Fitting a nanobody to a helical face of an ester cyclase

This site on an ester cyclase from Actinomycetes poses a problem of mixed chemistry. Small and greasy side chains lie among acids and arginines on a helical surface, flanked by a strand and the N-terminal loop, so a binder must cover nonpolar patches without stranding nearby charges. All structures and outcomes here come from computation, and no affinity has been measured.

Target: MTAGHTGAEAVYARYLLVLDERRWEDLGAVVHDEVTHDGRLMTREQFADLLREDVATIPDLRYELRALVVDGDHLAARLWFDCTPVRPFRGVDTRGQRVAFAEHAFYELVDGRIRSIESVVDVDAVRRQVQGG

Starting nanobody: EVQLQESGGGLVQAGGSLRLSCAASGRTRSINIMGWFRQAPGKEREFVAEIIPVVNKTYYADSVKGRFTISRDNAKNTVYLQMNSLKPEDTAVYYCAAILDLEDEYGYWGQGTQVTVSS

Predicted starting complex, target first:
């Protein structure tokens, strides 16, 4: 009966599209005017700056969704990355090596847009890959 | 722009199965959501199934749940509708449709493929 394109899953799909396409000017469709990111309140423009820095560090960054759980206005996602940092990533110098790692994130939506993000990136996996190589 | 082309329609006896395909071409990277709709003679077009590939979620009309399955080719340009346990009531023209980019409604449609289920 109800199509899913109007629900939280569709909002998250649009968010990932904006990120993968680097369409920062379109973030307002999926992210609130102000967003709390890991406990820090910032404007959408400041959040876009963080995303720009991620891409500058990892130009081939792509957001692959491996799992998504939705309960009302709350989402939890497991994201997977397989990419090549060109600058130190989270304090790890990858020396140009390709690395693969997960990010686990929790989101809260307000009026159909992301208002809160709390996340953990598996930096230990990145560190182990460069030390093992 | 995006072009959608359905195939796989035909005549089938009640209880049978049929698989529809929808090939997308053009600016296919812009496709965010794909779905299937159907329209029987004298009736309004109705939602059948929808897939949101990025989040790997599928949605179905109540009338087809458990009988129909929407899926996507790993090559990402083709969506399928597997129709099992077909009933005469499933007789309709089936349309593939897409929502592009950040839009929130279906704006691109195929020409349709006829499915006829005989009793």
């Amino acid at each position: 009966m109800t199509a899913g394109h109007t629900g939280a899953e569709a909002v998250y799909a649009r968010y990932l599209l904006v990120l993968d396409e680097r369409r920062w000017e379109d973030l307002g469709a999926v992210v609130h005017d102000e967003v709390t990111h890991d406990g820090r309140l910032m404007t959408r423009e400041q959040f876009a700056d963080l995303l720009r820095e991620d891409v500058a560090t990892i130009p081939d960054l792509r957001y692959e969704l491996r799992a998504l759980v939705v309960d009302g206005d709350h989402l939890a996602a497991r994201l997977w990355f397989d990419c090549t940092p060109v600058r130190p990533f989270r304090g790890v110098d990858t020396r140009g090596q390709r690395v693969a790692f997960a990010e686990h994130a929790f989101y809260e939506l307000v009026d159909g847009r992301i208002r809160s993000i709390e996340s953990v990136v598996d930096v230990d996996a990145v560190r182990r890959q460069v030390q093992g190589g | 722009e995006v072009q959608l082309q359905e195939s796989g329609g035909g005549l089938v006896q009640a209880g049978g199965s049929l698989r529809l395909s929808c090939a997308a071409s053009g600016r296919t990277r812009s496709i965010n959501i794909m779905g299937w709709f159907r329209q029987a003679p004298g009736k309004e077009r109705e939602f059948v199934a929808e897939i949101i590939p990025v989040v790997n979620k599928t949605y179905y009309a109540d009338s087809v749940k458990g009988r129909f399955t929407i899926s996507r080719d790993n090559a990402k340009n083709t969506v399928y509708l597997q129709m099992n346990s077909l009933k005469p009531e499933d007789t309709a023209v089936y349309y593939c449709a897409a929502i592009l980019d950040l839009e929130d409604e279906y704006g691109y449609w195929g020409q349709g493929t006829q499915v006829t289920v005989s009793s």

Numbering is sequential along each chain, not an antibody scheme. Mutations are always in the binder, and each round is compared with the baseline, the best design so far.

Round 1 changes CDR2 Lys57, which grazes target Glu9 and Leu68, to Arg. The variant probably binds much more strongly and becomes the baseline. Arg57 packs against both residues and hydrogen-bonds to the Leu68 backbone, likely because its guanidinium reaches farther and offers more donors.

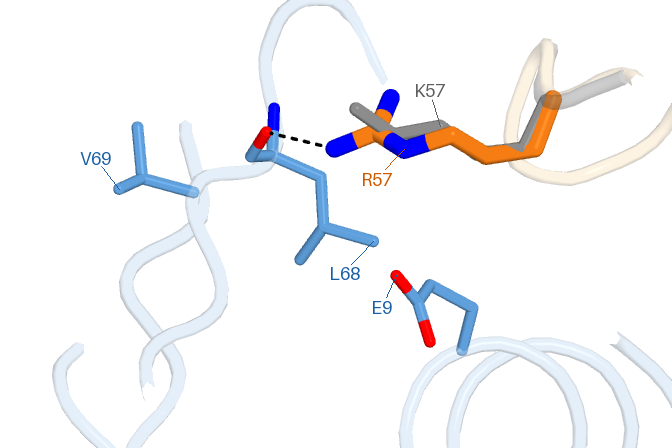
Lys57 to Arg near Glu9, Leu68 and Val69, with the old side chain gray, the new one orange and target residues blue. These views use one predicted model apiece and draw its polar contacts as dashes; the description keeps to bonds found in a majority of the models.

Round 2 changes CDR2 Glu50 to Gly. The glutamate hydrogen-bonds to the backbone of target Gly4 and His5, and to the His5 side chain. For this binder, the mutation is predicted to hinder binding severely. Gly50 makes no lasting contact, which suggests that the carboxylate anchors the target's N-terminal loop.

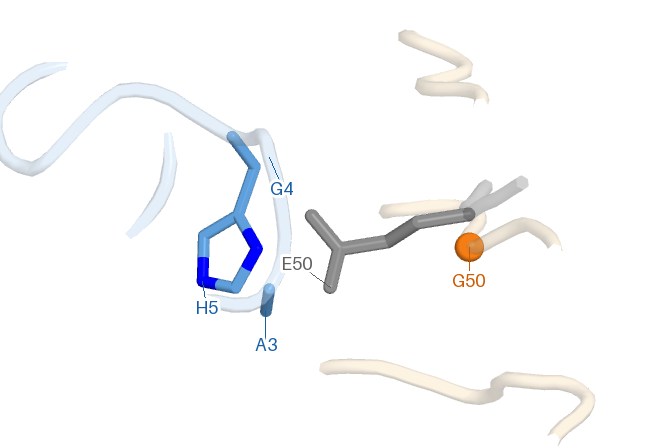
Glu50 to Gly beside target Ala3, Gly4 and His5.

Round 3 changes Ile52 to His and Val55 to Phe in CDR2, and Leu102 to Lys and Asp104 to Glu in CDR3. On the target, Ile52 touches Gly4 and Ala10; Val55 touches Glu9, Tyr12, Ala13, Leu65 and Leu68; Leu102 touches Arg14, Leu17, Val18, Arg23 and Asp26; and Asp104 skims His5 and Arg14. Checked in silico, the set looks like a major downgrade. No reliable pose emerges. Crowding is plausible, but no single mutation can be blamed.

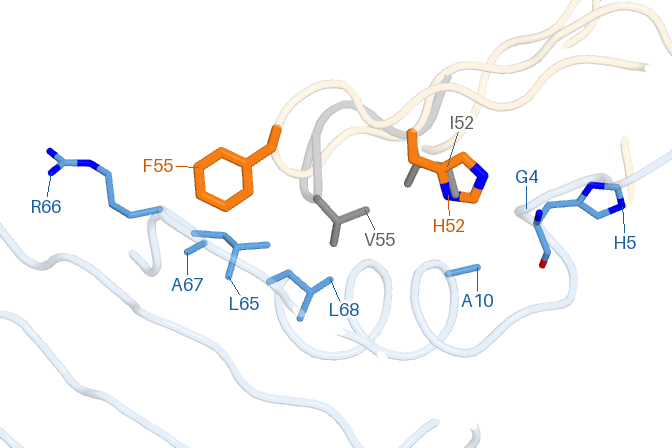
Val55 to Phe and Ile52 to His, laid onto the earlier pose near target Gly4, His5, Ala10, Leu65 and Leu68.

Round 4 changes Ile33 to Glu, Ile52 to Phe, Tyr59 to Arg and Leu102 to Val. CDR1 Ile33 rests on target His5, CDR2 Tyr59 touches Gly4 and hydrogen-bonds to Glu9, and the other two sit as before. Predicted binding is badly impaired. Again the binder cannot be placed with confidence, perhaps because charges and new shapes disturb several packing sites together.

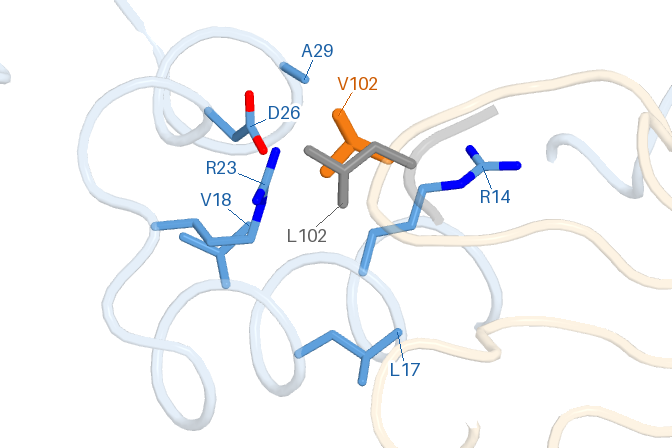
Leu102 to Val among target Arg14, Leu17, Val18, Arg23 and Asp26.

Round 5 changes CDR1 Arg29, which has no stable target contact, to Ser, and CDR3 Glu103, which brushes target Arg14, to Asp. The binder's modelled hold is much weaker. The new residues behave much like the old, while binder Ile52 leaves Gly4 and Tyr106 leaves His5. These small shifts do not explain so large a drop.

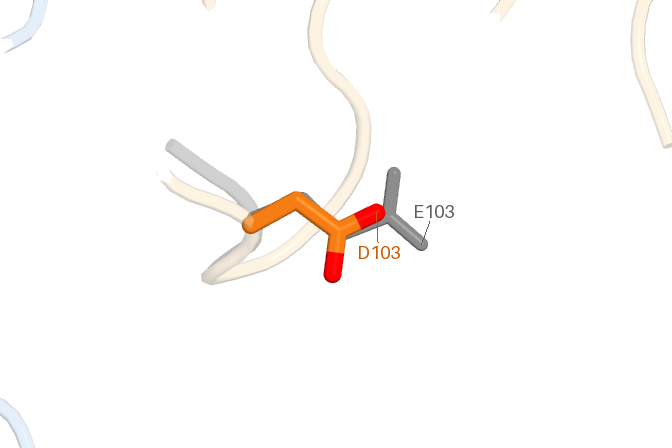
Glu103 to Asp, with no target residue close enough to draw.

Round 6 changes Leu102, lying between target Arg14 and Asp26 against Leu17 and Val18, to Tyr. The variant probably binds far less strongly. Tyr102 only skims Arg14, Val18, Asp26 and Ala29, and binder Ile52 slips off Gly4 and Ala10. The rigid ring seems to fit poorly and shift the binder.

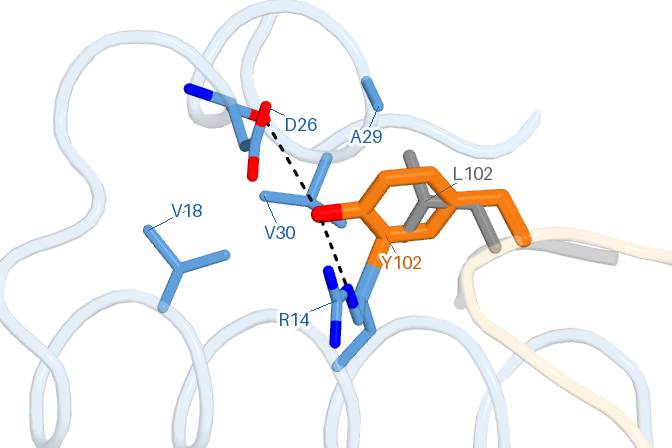
Leu102 to Tyr near target Arg14, Val18, Asp26 and Ala29, with the old binder laid onto the new pose.

Round 7 changes CDR1 Asn32 to Leu and CDR3 Asp101 to Val. Asn32 lightly touches target Ala13, Arg14 and Leu17, while Asp101 forms a salt bridge with Arg23 but lies near the like-charged Glu21. The pair is predicted to help binding and enters the baseline. Leu32 packs on Ala13, Arg14 and Leu17. Val101 also covers Arg14 and Leu17, and its backbone hydrogen-bonds to Arg14. Nonpolar burial and relief of repulsion probably outweigh the lost salt bridge, though the credit is shared.

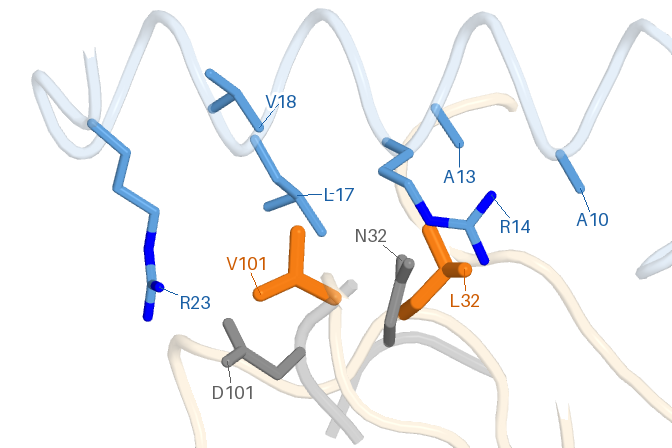
Asp101 to Val and Asn32 to Leu around target Ala13, Arg14, Leu17 and Arg23.

Round 8 changes Glu103, whose backbone now hydrogen-bonds to target Arg14, to Asp. In silico this looks like a wash, and Glu103 stays. Asp103 keeps the bond, as a main-chain contact might allow, although binder Asp104 loses its salt bridge to Arg14 and Glu50 its bond to Gly4.

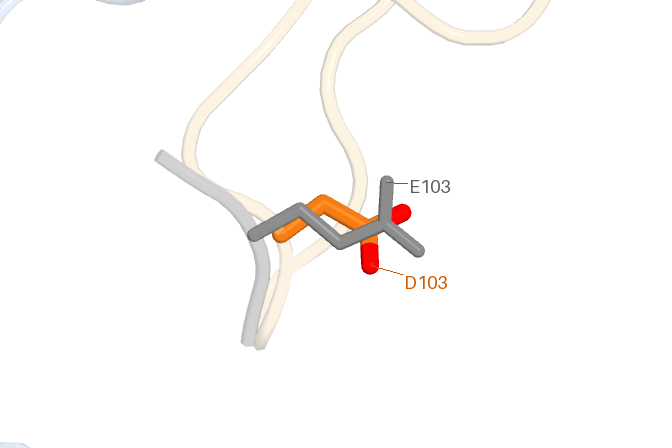
Glu103 to Asp, with no target residue within drawing range.

Round 9 changes Arg29, now near the like-charged target Arg62, to Ser, and Tyr59, which rests on Gly4, to Leu. Computed binding is impaired. Ser29 touches Glu21, but Leu59 loses the target and binder Glu50 gives up its bonds to the loop backbone. The tyrosine may brace that region, though the two effects are not separated.

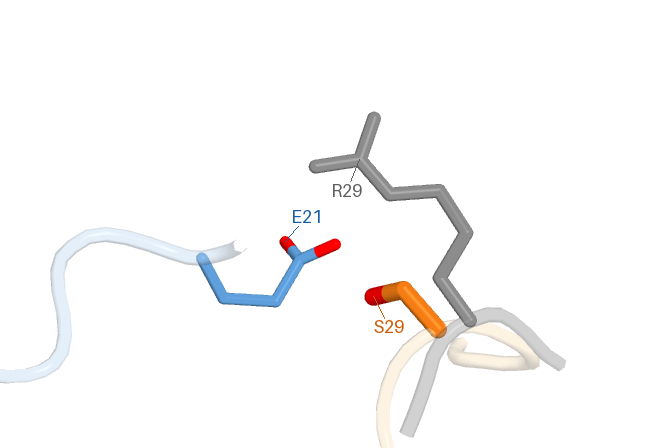
Arg29 to Ser beside target Glu21.

Round 10 changes CDR3 Tyr106, in light contact with target His5, to Leu. The predicted hold is weaker. Leu106 makes no persistent contact, so even a glancing aromatic ring may help enclose the histidine.

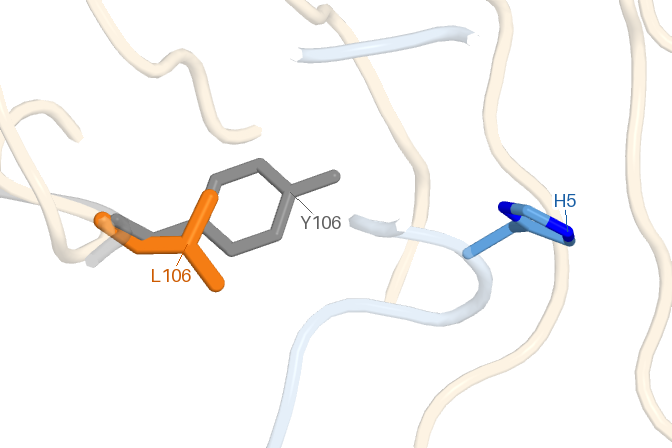
Tyr106 to Leu beside target His5.

Round 11 changes Ile33 to Ser, Glu50 to Asp, CDR3 Ile99 to Val and Tyr106 to Trp. All the old residues meet target His5. The variant probably binds much less strongly. Val99 and Trp106 pack on His5, but Ser33 hardly reaches it, and Asp50 keeps only the bond to the Gly4 backbone. Shorter side chains likely loosen the grip on the histidine, with no culprit isolated.

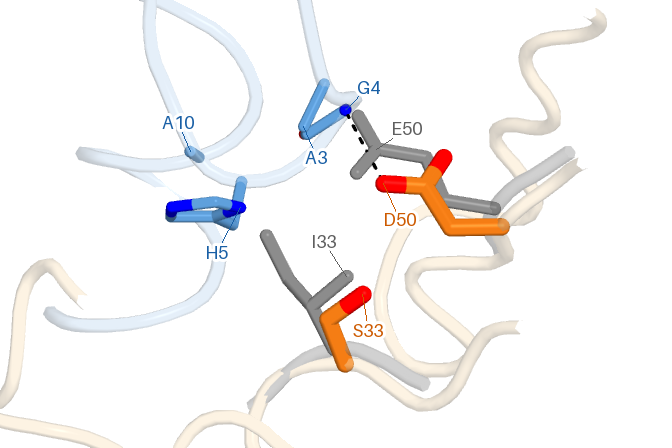
Glu50 to Asp and Ile33 to Ser near target Gly4, His5 and Ala10.

Round 12 changes Arg29 to Ser, Ile33 to Val and Met34 to Val in CDR1, and Val54 to Ala in CDR2. Arg29 lies near target Arg62, Ile33 touches His5, Met34 has no steady contact, and Val54 touches Ala13, Leu16 and Leu17. The set is expected to help binding and is carried forward. Ser29 hydrogen-bonds to Glu21, Val33 stays on His5, Val34 remains off the target, and Ala54 touches only Ala13. Binder Glu50 and Tyr106 now pack on His5. The smaller residues may let the binder settle, but Ser29 also appears in two poorer variants and cannot be credited alone.

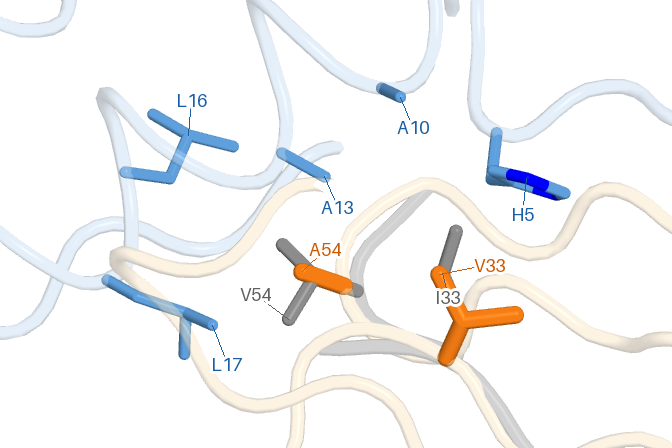
Val54 to Ala and Ile33 to Val near target His5, Ala13, Leu16 and Leu17.

Round 13 changes Val101 to Asp and Glu103 to Asp. Both old residues bond to target Arg14 through their backbones, and Val101 packs on Arg14 and Leu17. In silico, the pair looks like a large downgrade. The backbone bonds survive and Asp101 regains the Arg23 salt bridge, but it loses the packing and sits near Glu21 again. Since Asp103 alone was neutral on an earlier baseline, Asp101 is the likelier cause.

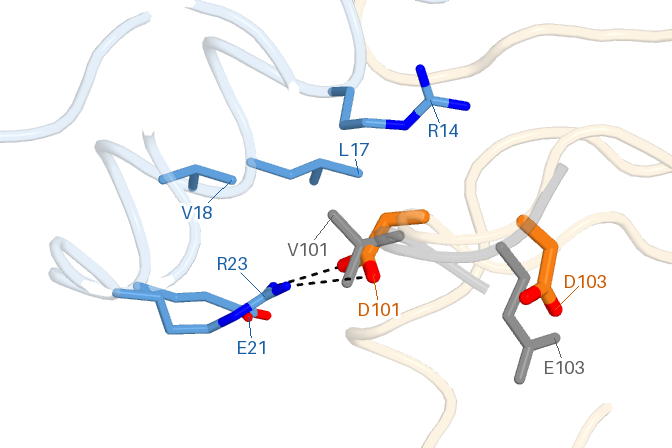
Val101 to Asp and Glu103 to Asp near target Arg14, Leu17, Glu21 and Arg23.

Round 14 changes Leu102, now packed only against target Asp26, to Phe. Modelled binding is greatly impaired. Phe102 reaches Val18, Arg23, Asp26 and Ala29, while binder Tyr106 leaves His5. The wider contact does not explain the drop, but together with the tyrosine result it suggests that rings sit badly here.

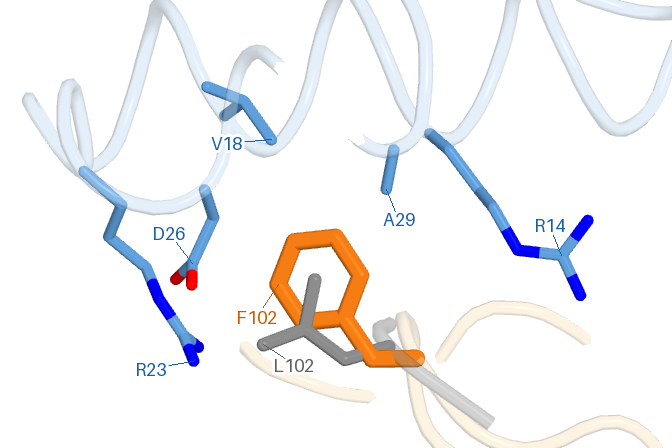
Leu102 to Phe among target Val18, Arg23, Asp26 and Ala29.

Round 15 changes Val55, nestled among target Glu9, Tyr12, Ala13, Leu65 and Leu68, to Trp. The predicted hold is far weaker. No dependable pose remains, probably because an indole overfills this recess between helix and strand.

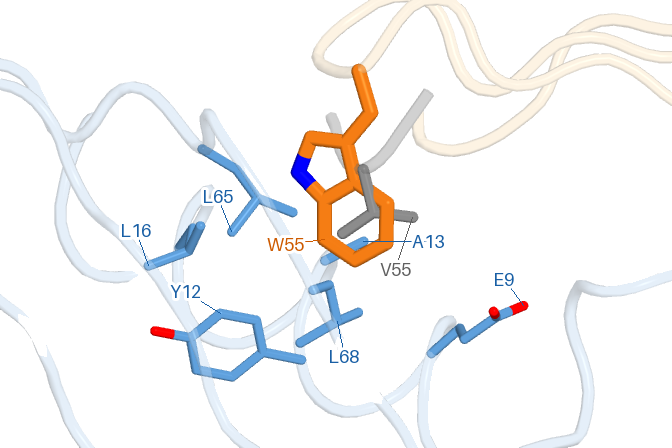
Val55 to Trp among target Glu9, Tyr12, Ala13, Leu65 and Leu68.

Round 16 changes Val101, on target Arg14 and Leu17, to Trp, and Tyr106, on His5, to Asn. The variant probably binds far less strongly. Trp101 spreads onto Val18, Glu21, Arg23 and Asp26, but the backbone bonds from positions 101 and 103 to Arg14 vanish, and Asn106 loses His5. A displaced CDR3 and the missing ring at 106 could both contribute.

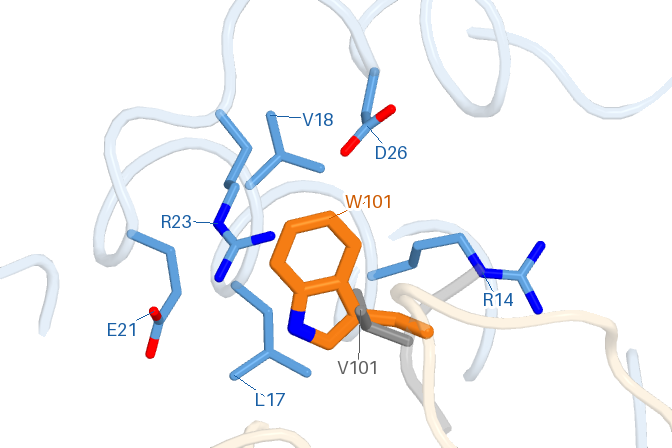
Val101 to Trp among target Arg14, Leu17, Val18, Glu21 and Arg23.

The best design is the round 12 variant, which carries Ser29, Leu32, Val33, Val34, Ala54, Arg57 and Val101. Its interface is modelled with confidence, and it is predicted to bind far better than the start.

Final nanobody: EVQLQESGGGLVQAGGSLRLSCAASGRTSSILVVGWFRQAPGKEREFVAEIIPAVNRTYYADSVKGRFTISRDNAKNTVYLQMNSLKPEDTAVYYCAAILVLEDEYGYWGQGTQVTVSS

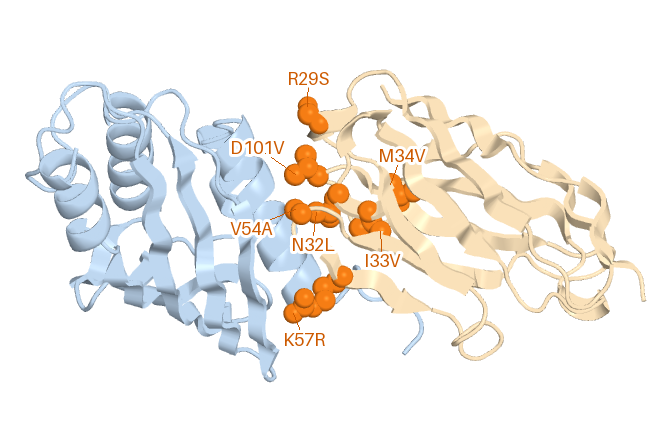
The final complex, with the target pale blue, the binder pale orange and side chains that differ from the start as orange spheres.

Against this target, the predictions favor holding the Gly4 and His5 loop with Glu at binder position 50, an aromatic ring at 106, and packing from Val33, Ile99 and Tyr59. They favor a compact Val55 between helix and strand, and Arg57 reaching the target's Leu68 backbone. Along target Ala13, Arg14 and Leu17 they prefer modest aliphatic side chains, Leu32 and Val101 as a pair, with Leu102 alongside and the CDR3 backbone bonded to Arg14. They disfavor removing the carboxylate at 50, bulky rings at 55 or 102, and probably an acid at 101 beside target Glu21. Touching more of the target does not by itself improve predicted binding.